The target is a four helix bundle protein from Prevotella koreensis.

Target sequence: MDIFSYRNLRVYQGALLLVTSIYNVVKCFPIEERYALSDQLRRAIVSVPSNLAEGLSRYSRKEQLHFMELSYGSLMEVMCQIEISKSLGYINEELFYSIESDIIVIAKQLSGLRKSLQASLNKKE

Starting nanobody, numbered sequentially along the chain: QVQLVESGGGLVQAEGSLRLSCLVSGDISDDYVQGWYRQAPGKQREFVARIDDDDDTAYADSVRGRFTISKDNSKKTLYLQMGSLQPEDTAVYYCRLTGGGFYWGQGTQVTVSS

Here is the predicted structure of the unmutated complex.
Amino acid sequence: MDIFSYRNLRVYQGALLLVTSIYNVVKCFPIEERYALSDQLRRAIVSVPSNLAEGLSRYSRKEQLHFMELSYGSLMEVMCQIEISKSLGYINEELFYSIESDIIVIAKQLSGLRKSLQASLNKKE
Amino acid sequence: QVQLVESGGGLVQAEGSLRLSCLVSGDISDDYVQGWYRQAPGKQREFVARIDDDDDTAYADSVRGRFTISKDNSKKTLYLQMGSLQPEDTAVYYCRLTGGGFYWGQGTQVTVSS
Repeated sequence: MDIFSYRNLRVYQGALLLVTSIYNVVKCFPIEERYALSDQLRRAIVSVPSNLAEGLSRYSRKEQLHFMELSYGSLMEVMCQIEISKSLGYINEELFYSIESDIIVIAKQLSGLRKSLQASLNKKE
Repeated sequence: QVQLVESGGGLVQAEGSLRLSCLVSGDISDDYVQGWYRQAPGKQREFVARIDDDDDTAYADSVRGRFTISKDNSKKTLYLQMGSLQPEDTAVYYCRLTGGGFYWGQGTQVTVSS
């Protein structure tokens, strides 16, 4: 049994890459955002892989699904905050669409995982 | 590993057309986004268009209505059909893929003369 099975998930690996991207992006934000938008973005993006790892460590499919939903919610929070960042002029269009593309892939992978876990729950009689 | 190779660039007169291709090789995930970006001399790289595995698209305002992104999954090829080309479209065009990693091609030059 692999104690760290979440490491093998493409969605987890992609989420870690996105963490790095977001951290690099927020370094360029104005200093007045340090404890505002920058802090919110860092917390939201870190929560994406964190909830994946925690969910996959759970025995119960129900708990696993709950944490996948928390991870998905954190990813949507990141997307919202990236839209805010673009609107405020902190990121340009090239960077925005680059990040959006990464989020789209991760969101689809999380949705697939959620569906798989839900199907596993529905088969129990 | 995933490799991206662009082709189809060249010199074209204003109001002309070109079709760029990006051949994808290697193993990619079932969920992906492919895109075109461009960089003119002395300018920052900019977004042109993207398409995901469900064929949802987005375009930069500067190219909407003139450029069409598409893909052929059987050929593992991404396309950018560029119409009504203007000198401002002169740039190196890059193909980007996200799906099992982040990948960029080496670019293909498009030059639009007046």

All structures and binding outcomes here are computational predictions, and none has been measured.

What happens when the binder takes Q34L in CDR1 with G99A and G100D in CDR3? It is predicted to bind better and becomes the baseline, the design on which further mutations are made. Where glycine had no steady contact, Asp100 forms a salt bridge with target Arg10 and a hydrogen bond to target Gln109. Ala99 only grazes the target, and position 34 makes no lasting contact before or after. The new charge pair is the likeliest cause, though this step cannot separate the mutations.

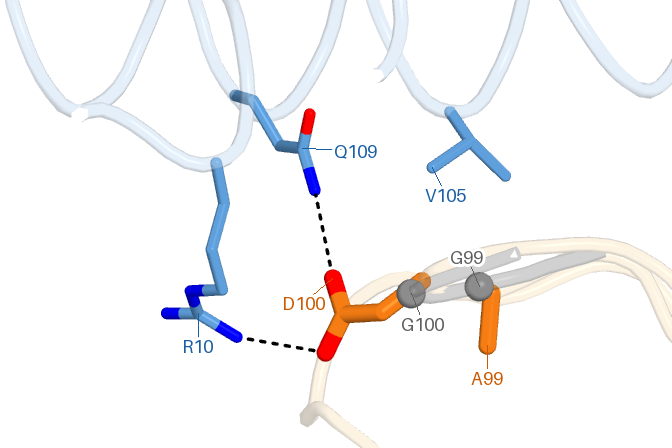
G100D and G99A beside target Arg10, Val105 and Gln109, with old side chains in gray, new ones in orange and target residues in blue. These views use one predicted model apiece and draw its polar contacts as dashes; the description keeps to bonds found in a majority of the models.

How does S29N in CDR1 fare alongside D53L and D54R in CDR2? The design is predicted to bind far worse, so the baseline stays. Binder Asp53 and Asp54 both paired with target Lys108, and neither replacement holds a contact. Asn29 also gives up serine's faint touch on target Arg10. Removing acids while placing a positive charge near a lysine plausibly does the damage, but no single mutation can be blamed.

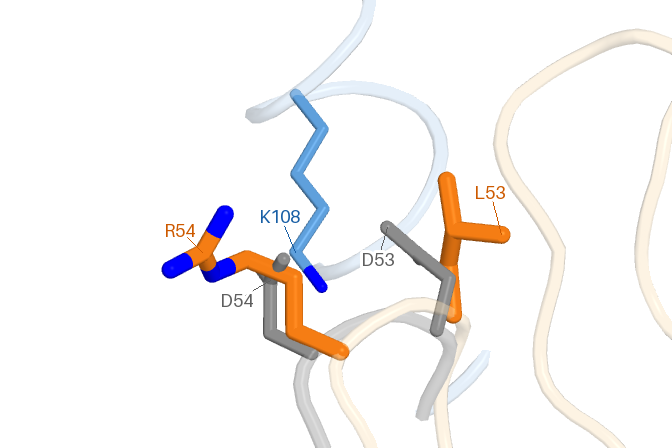
D53L and D54R with target Lys108.

What about V33Y, D53E and D100Y, one in each CDR? Predicted binding is far worse, and the set is dropped. In the baseline, binder Val33 rests against target Ser101 and Ile104, Asp53 pairs with target Lys108, and Asp100 with target Arg10. The variant cannot be placed reliably on the target, so its contacts are unknown. Crowding at position 33 and the lost charge at 100 are only possibilities.

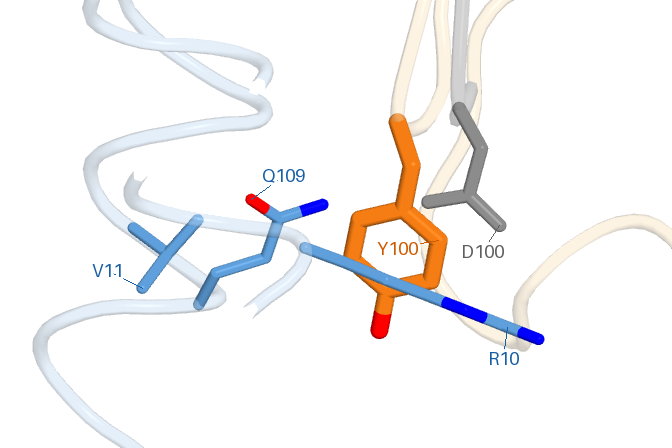
D100Y with target Arg10, Val11 and Gln109.

What does D52L do by itself in CDR2? This binder is predicted to bind worse and is set aside. It trades a salt bridge with target Lys108 for packing against target Ile104, and farther away, binder Arg45 loses its bridge to target Glu94. A bulky, greasy side chain may sit awkwardly among these charges and shift the binder, so the missing acid need not be the cause.

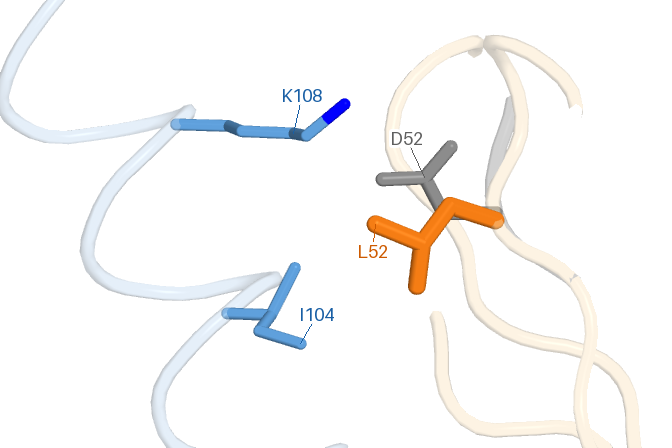
D52L with target Ile104 and Lys108.

And D31S, in CDR1? Predicted binding is about the same, and the baseline stands. Binder Asp31 lies against target Lys108 without forming a salt bridge, and serine does likewise, suggesting that the charge contributes little here.

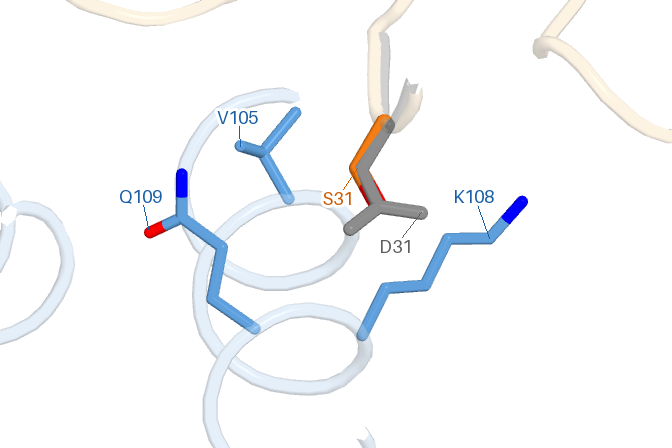
D31S with target Val105, Lys108 and Gln109.

How does D31I compare at the same position? It too is predicted to bind about as well as the baseline, and is not kept. Isoleucine extends the contact from target Lys108 to Val105 and Gln109, while binder Asp100 loses its hydrogen bond to Gln109. Touching more of the target brings no evident net gain.

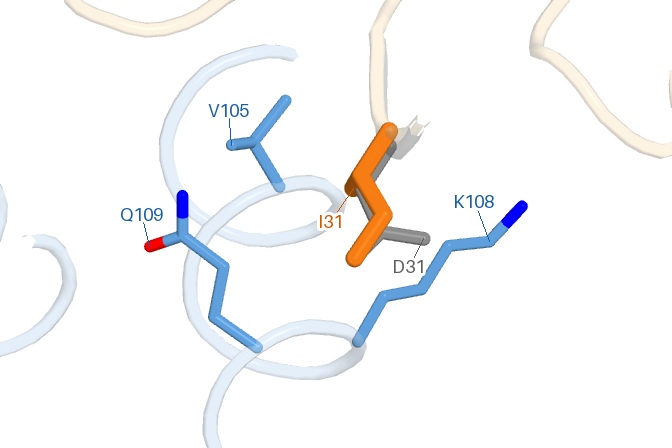
D31I with target Val105, Lys108 and Gln109.

What follows from T98S in CDR3? The design is predicted to bind better and becomes the baseline. Serine keeps threonine's hydrogen bond to target Asp102 and its packing on target Ser101, but no longer reaches target Val105. Meanwhile binder Arg96 gains a hydrogen bond to the backbone of the target's Ser98, and binder Tyr37 and Arg45 add packing, although Asp100 lets go of target Gln109. Shedding a methyl group may allow a closer fit against the helix.

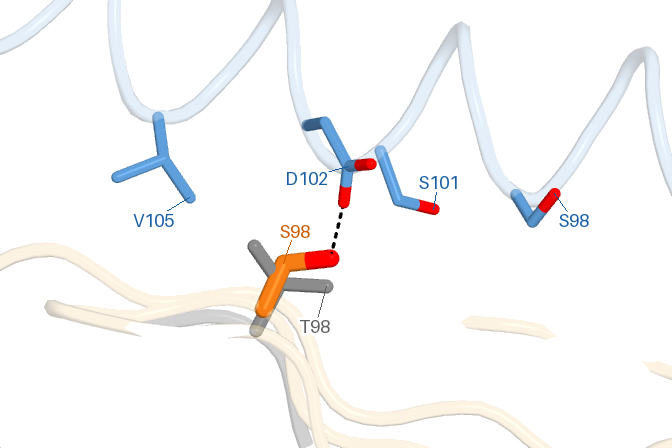
T98S with target Ser98, Ser101, Asp102 and Val105.

Suppose CDR3 now takes S98R, D100N and F102H: what then? It is predicted to bind worse, and the baseline is unchanged. Binder Arg98 makes a salt bridge with target Asp102, but Asn100 cannot keep the one with target Arg10, and His102 loses phenylalanine's contact with target Leu17. In the framework, binder Tyr37 and Gln44 lose hydrogen bonds, and Asp61 comes near the like-charged target Glu93. The new charge pair apparently cannot offset all this, though the cost cannot be assigned to one mutation.

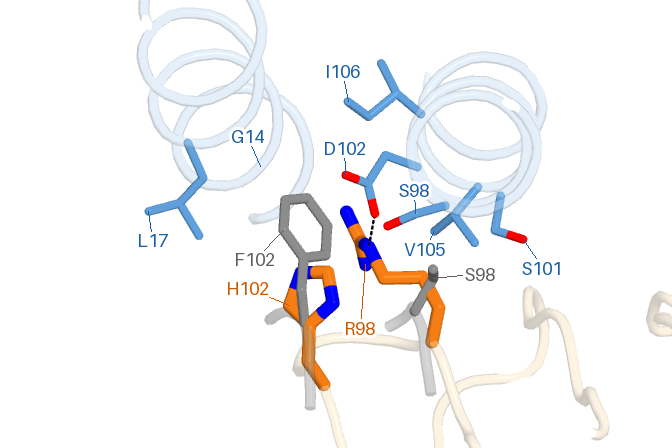
S98R and F102H with target residues including Leu17, Ser101, Asp102 and Val105.

Where do S29W, D53S and F102S, spread across the CDRs, leave the binder? Predicted binding is essentially unchanged, and they are not adopted. Trp29 finds no stable contact where serine brushed the target, Ser53 gives up the salt bridge to target Lys108, and Ser102 loses the packing on target Leu17. Binder Asp52 and Asp54 still pair with Lys108, which may make Asp53 dispensable, and Asp100 regains its hydrogen bond to target Gln109.

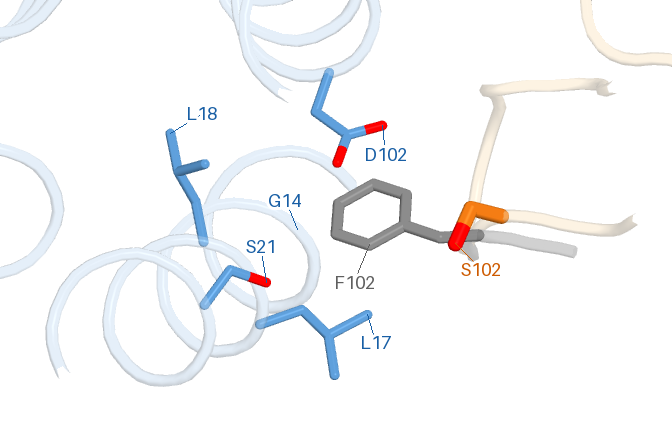
F102S with target Gly14, Leu17, Leu18, Ser21 and Asp102.

What does A58L in CDR2 bring about? The binder is predicted to bind better, and this is the new baseline. Alanine had no steady contact, whereas leucine reaches target Tyr97, which binder Phe47 also touches. The backbone of Phe47 gains a hydrogen bond to target Glu93 as well. Covering an aromatic ring with a hydrophobic side chain is a likely source of the gain.

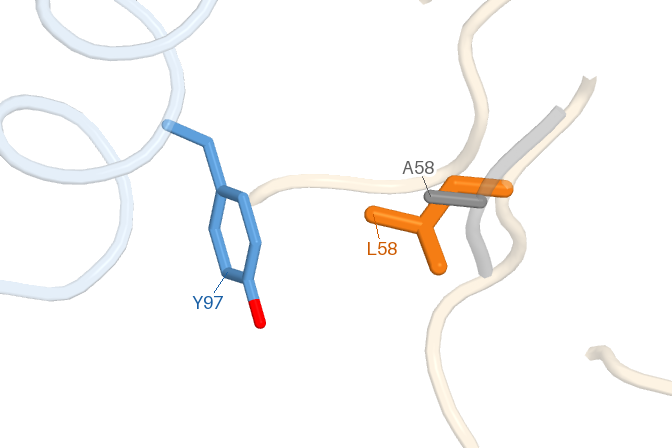
A58L with target Tyr97.

What if D31K reverses a charge in CDR1? There is no clear change in predicted binding, so aspartate stays. The binder's lysine still lies against target Lys108 and also reaches target Gln109. With acidic, small polar, hydrophobic and basic side chains all faring alike, position 31 appears permissive.

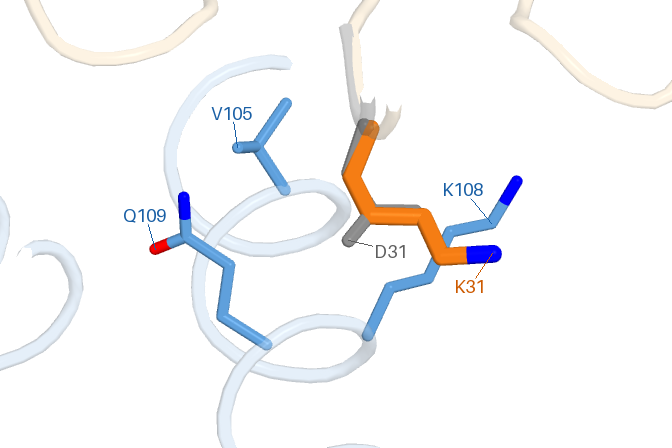
D31K with target Val105, Lys108 and Gln109.

How do Y32F, L58F and F102M, one per CDR, work out together? They are predicted to bind on a par with the baseline, which is retained. Each new residue repeats its predecessor's contacts: Phe32 grazes target Val105, Phe58 lies against target Tyr97, and Met102 meets target Leu17 and Asp102. Similar hydrophobic side chains seem able to do the same jobs.

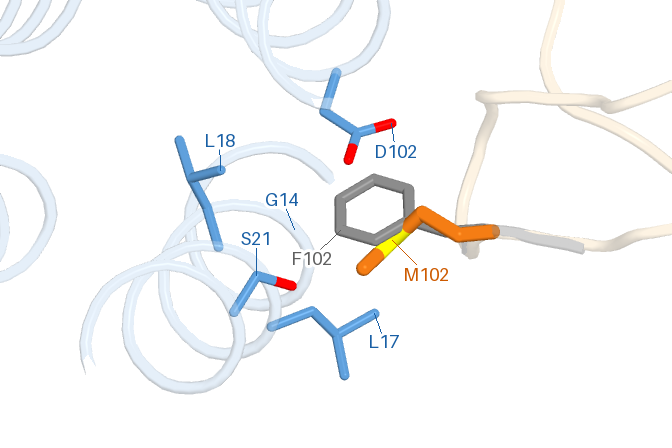
F102M with target Gly14, Leu17, Leu18, Ser21 and Asp102.

What happens when F102G removes that CDR3 side chain altogether? Predicted binding holds about level, and the mutation is not carried forward. Glycine loses the contact with target Leu17 and only skims target Asp102. Tested alone, then, the binder's ring seems to add little, however useful its packing looks.

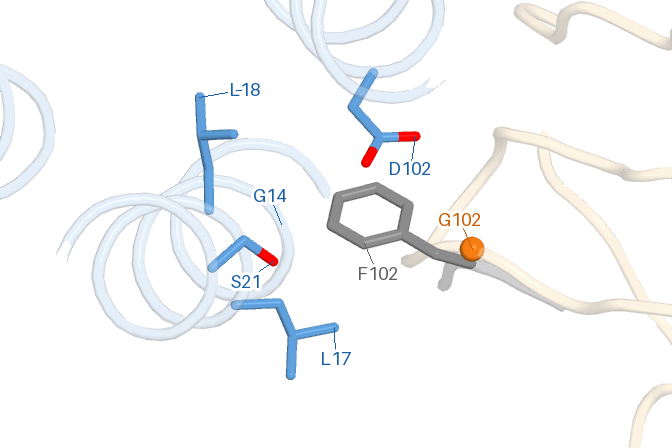
F102G with target Gly14, Leu17, Leu18, Ser21 and Asp102.

What about R96Q, at the start of CDR3? The variant is predicted to bind worse and is discarded. Binder Arg96 forms a salt bridge with target Asp102, and both packs against the target's Ser98 and hydrogen-bonds to its backbone. Glutamine, shorter and neutral, keeps none of this, which suggests that arginine's reach and charge matter.

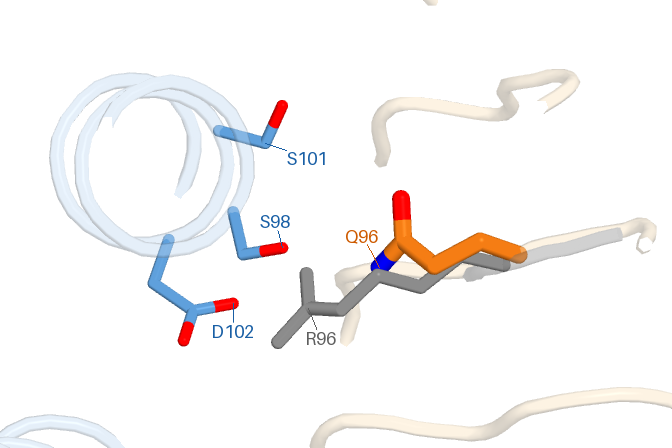
R96Q with target Ser98, Ser101 and Asp102.

And how does R96L fare there? It is predicted to bind far worse, so arginine remains. Leucine still touches the target's Ser98 but can make neither polar interaction. Other binder contacts slip too, including the hydrogen bond from the Phe47 backbone to target Glu93. A hydrophobic group beside an acid deprived of its partner may explain why this costs more than glutamine.

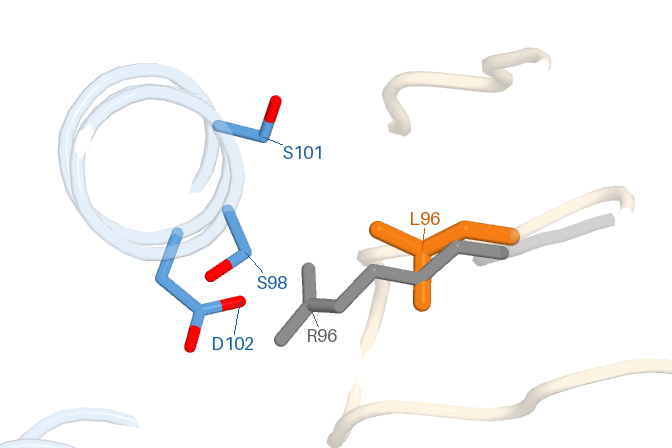
R96L with target Ser98, Ser101 and Asp102.

What does D52S do in CDR2? It is predicted to bind much like the baseline, and is not kept. Serine loses the salt bridge and only brushes target Lys108, which still has binder Asp53 and Asp54 as partners. Since serine is tolerated here, leucine's earlier penalty probably reflects its bulk or greasiness more than the lost charge.

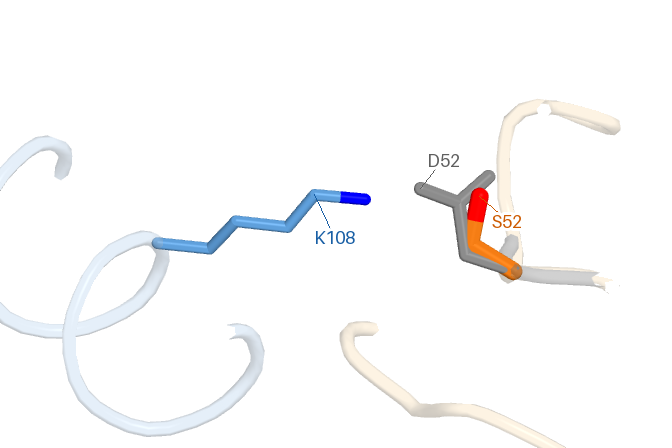
D52S with target Lys108.

The best design overall carries Q34L, A58L, T98S, G99A and G100D. It is predicted to bind far better than the starting nanobody, with a confidently modelled interface.

Final sequence: QVQLVESGGGLVQAEGSLRLSCLVSGDISDDYVLGWYRQAPGKQREFVARIDDDDDTLYADSVRGRFTISKDNSKKTLYLQMGSLQPEDTAVYYCRLSADGFYWGQGTQVTVSS

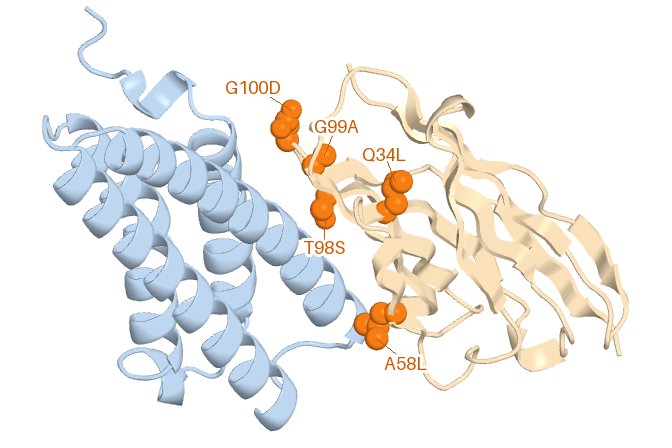
The whole final complex, with the target in pale blue, the binder in pale orange and side chains that differ from the start as orange spheres.

So what does this target want from a binder? The predictions favor arginine at binder position 96 and a small serine at 98, both engaging target Asp102, and a sizeable hydrophobic residue at 58 against target Tyr97. They also favor acids in CDR2 around target Lys108 and aspartate at 100 facing target Arg10, though the latter is never tested alone. Binder Tyr37, Arg45, Phe47 and Arg50 line the stretch from target Glu93 to Glu100, and Val33 covers target Ser101 and Ile104, but their individual worth is untested.

Binder positions 31 and 102 appear free to vary, and a single CDR2 acid, at 52 or 53, can apparently give way to serine. The predictions argue against neutral replacements for Arg96, especially a hydrophobic one, against leucine at 52, and, less certainly, against exchanging the acids at 53 and 54 for hydrophobic and basic side chains together.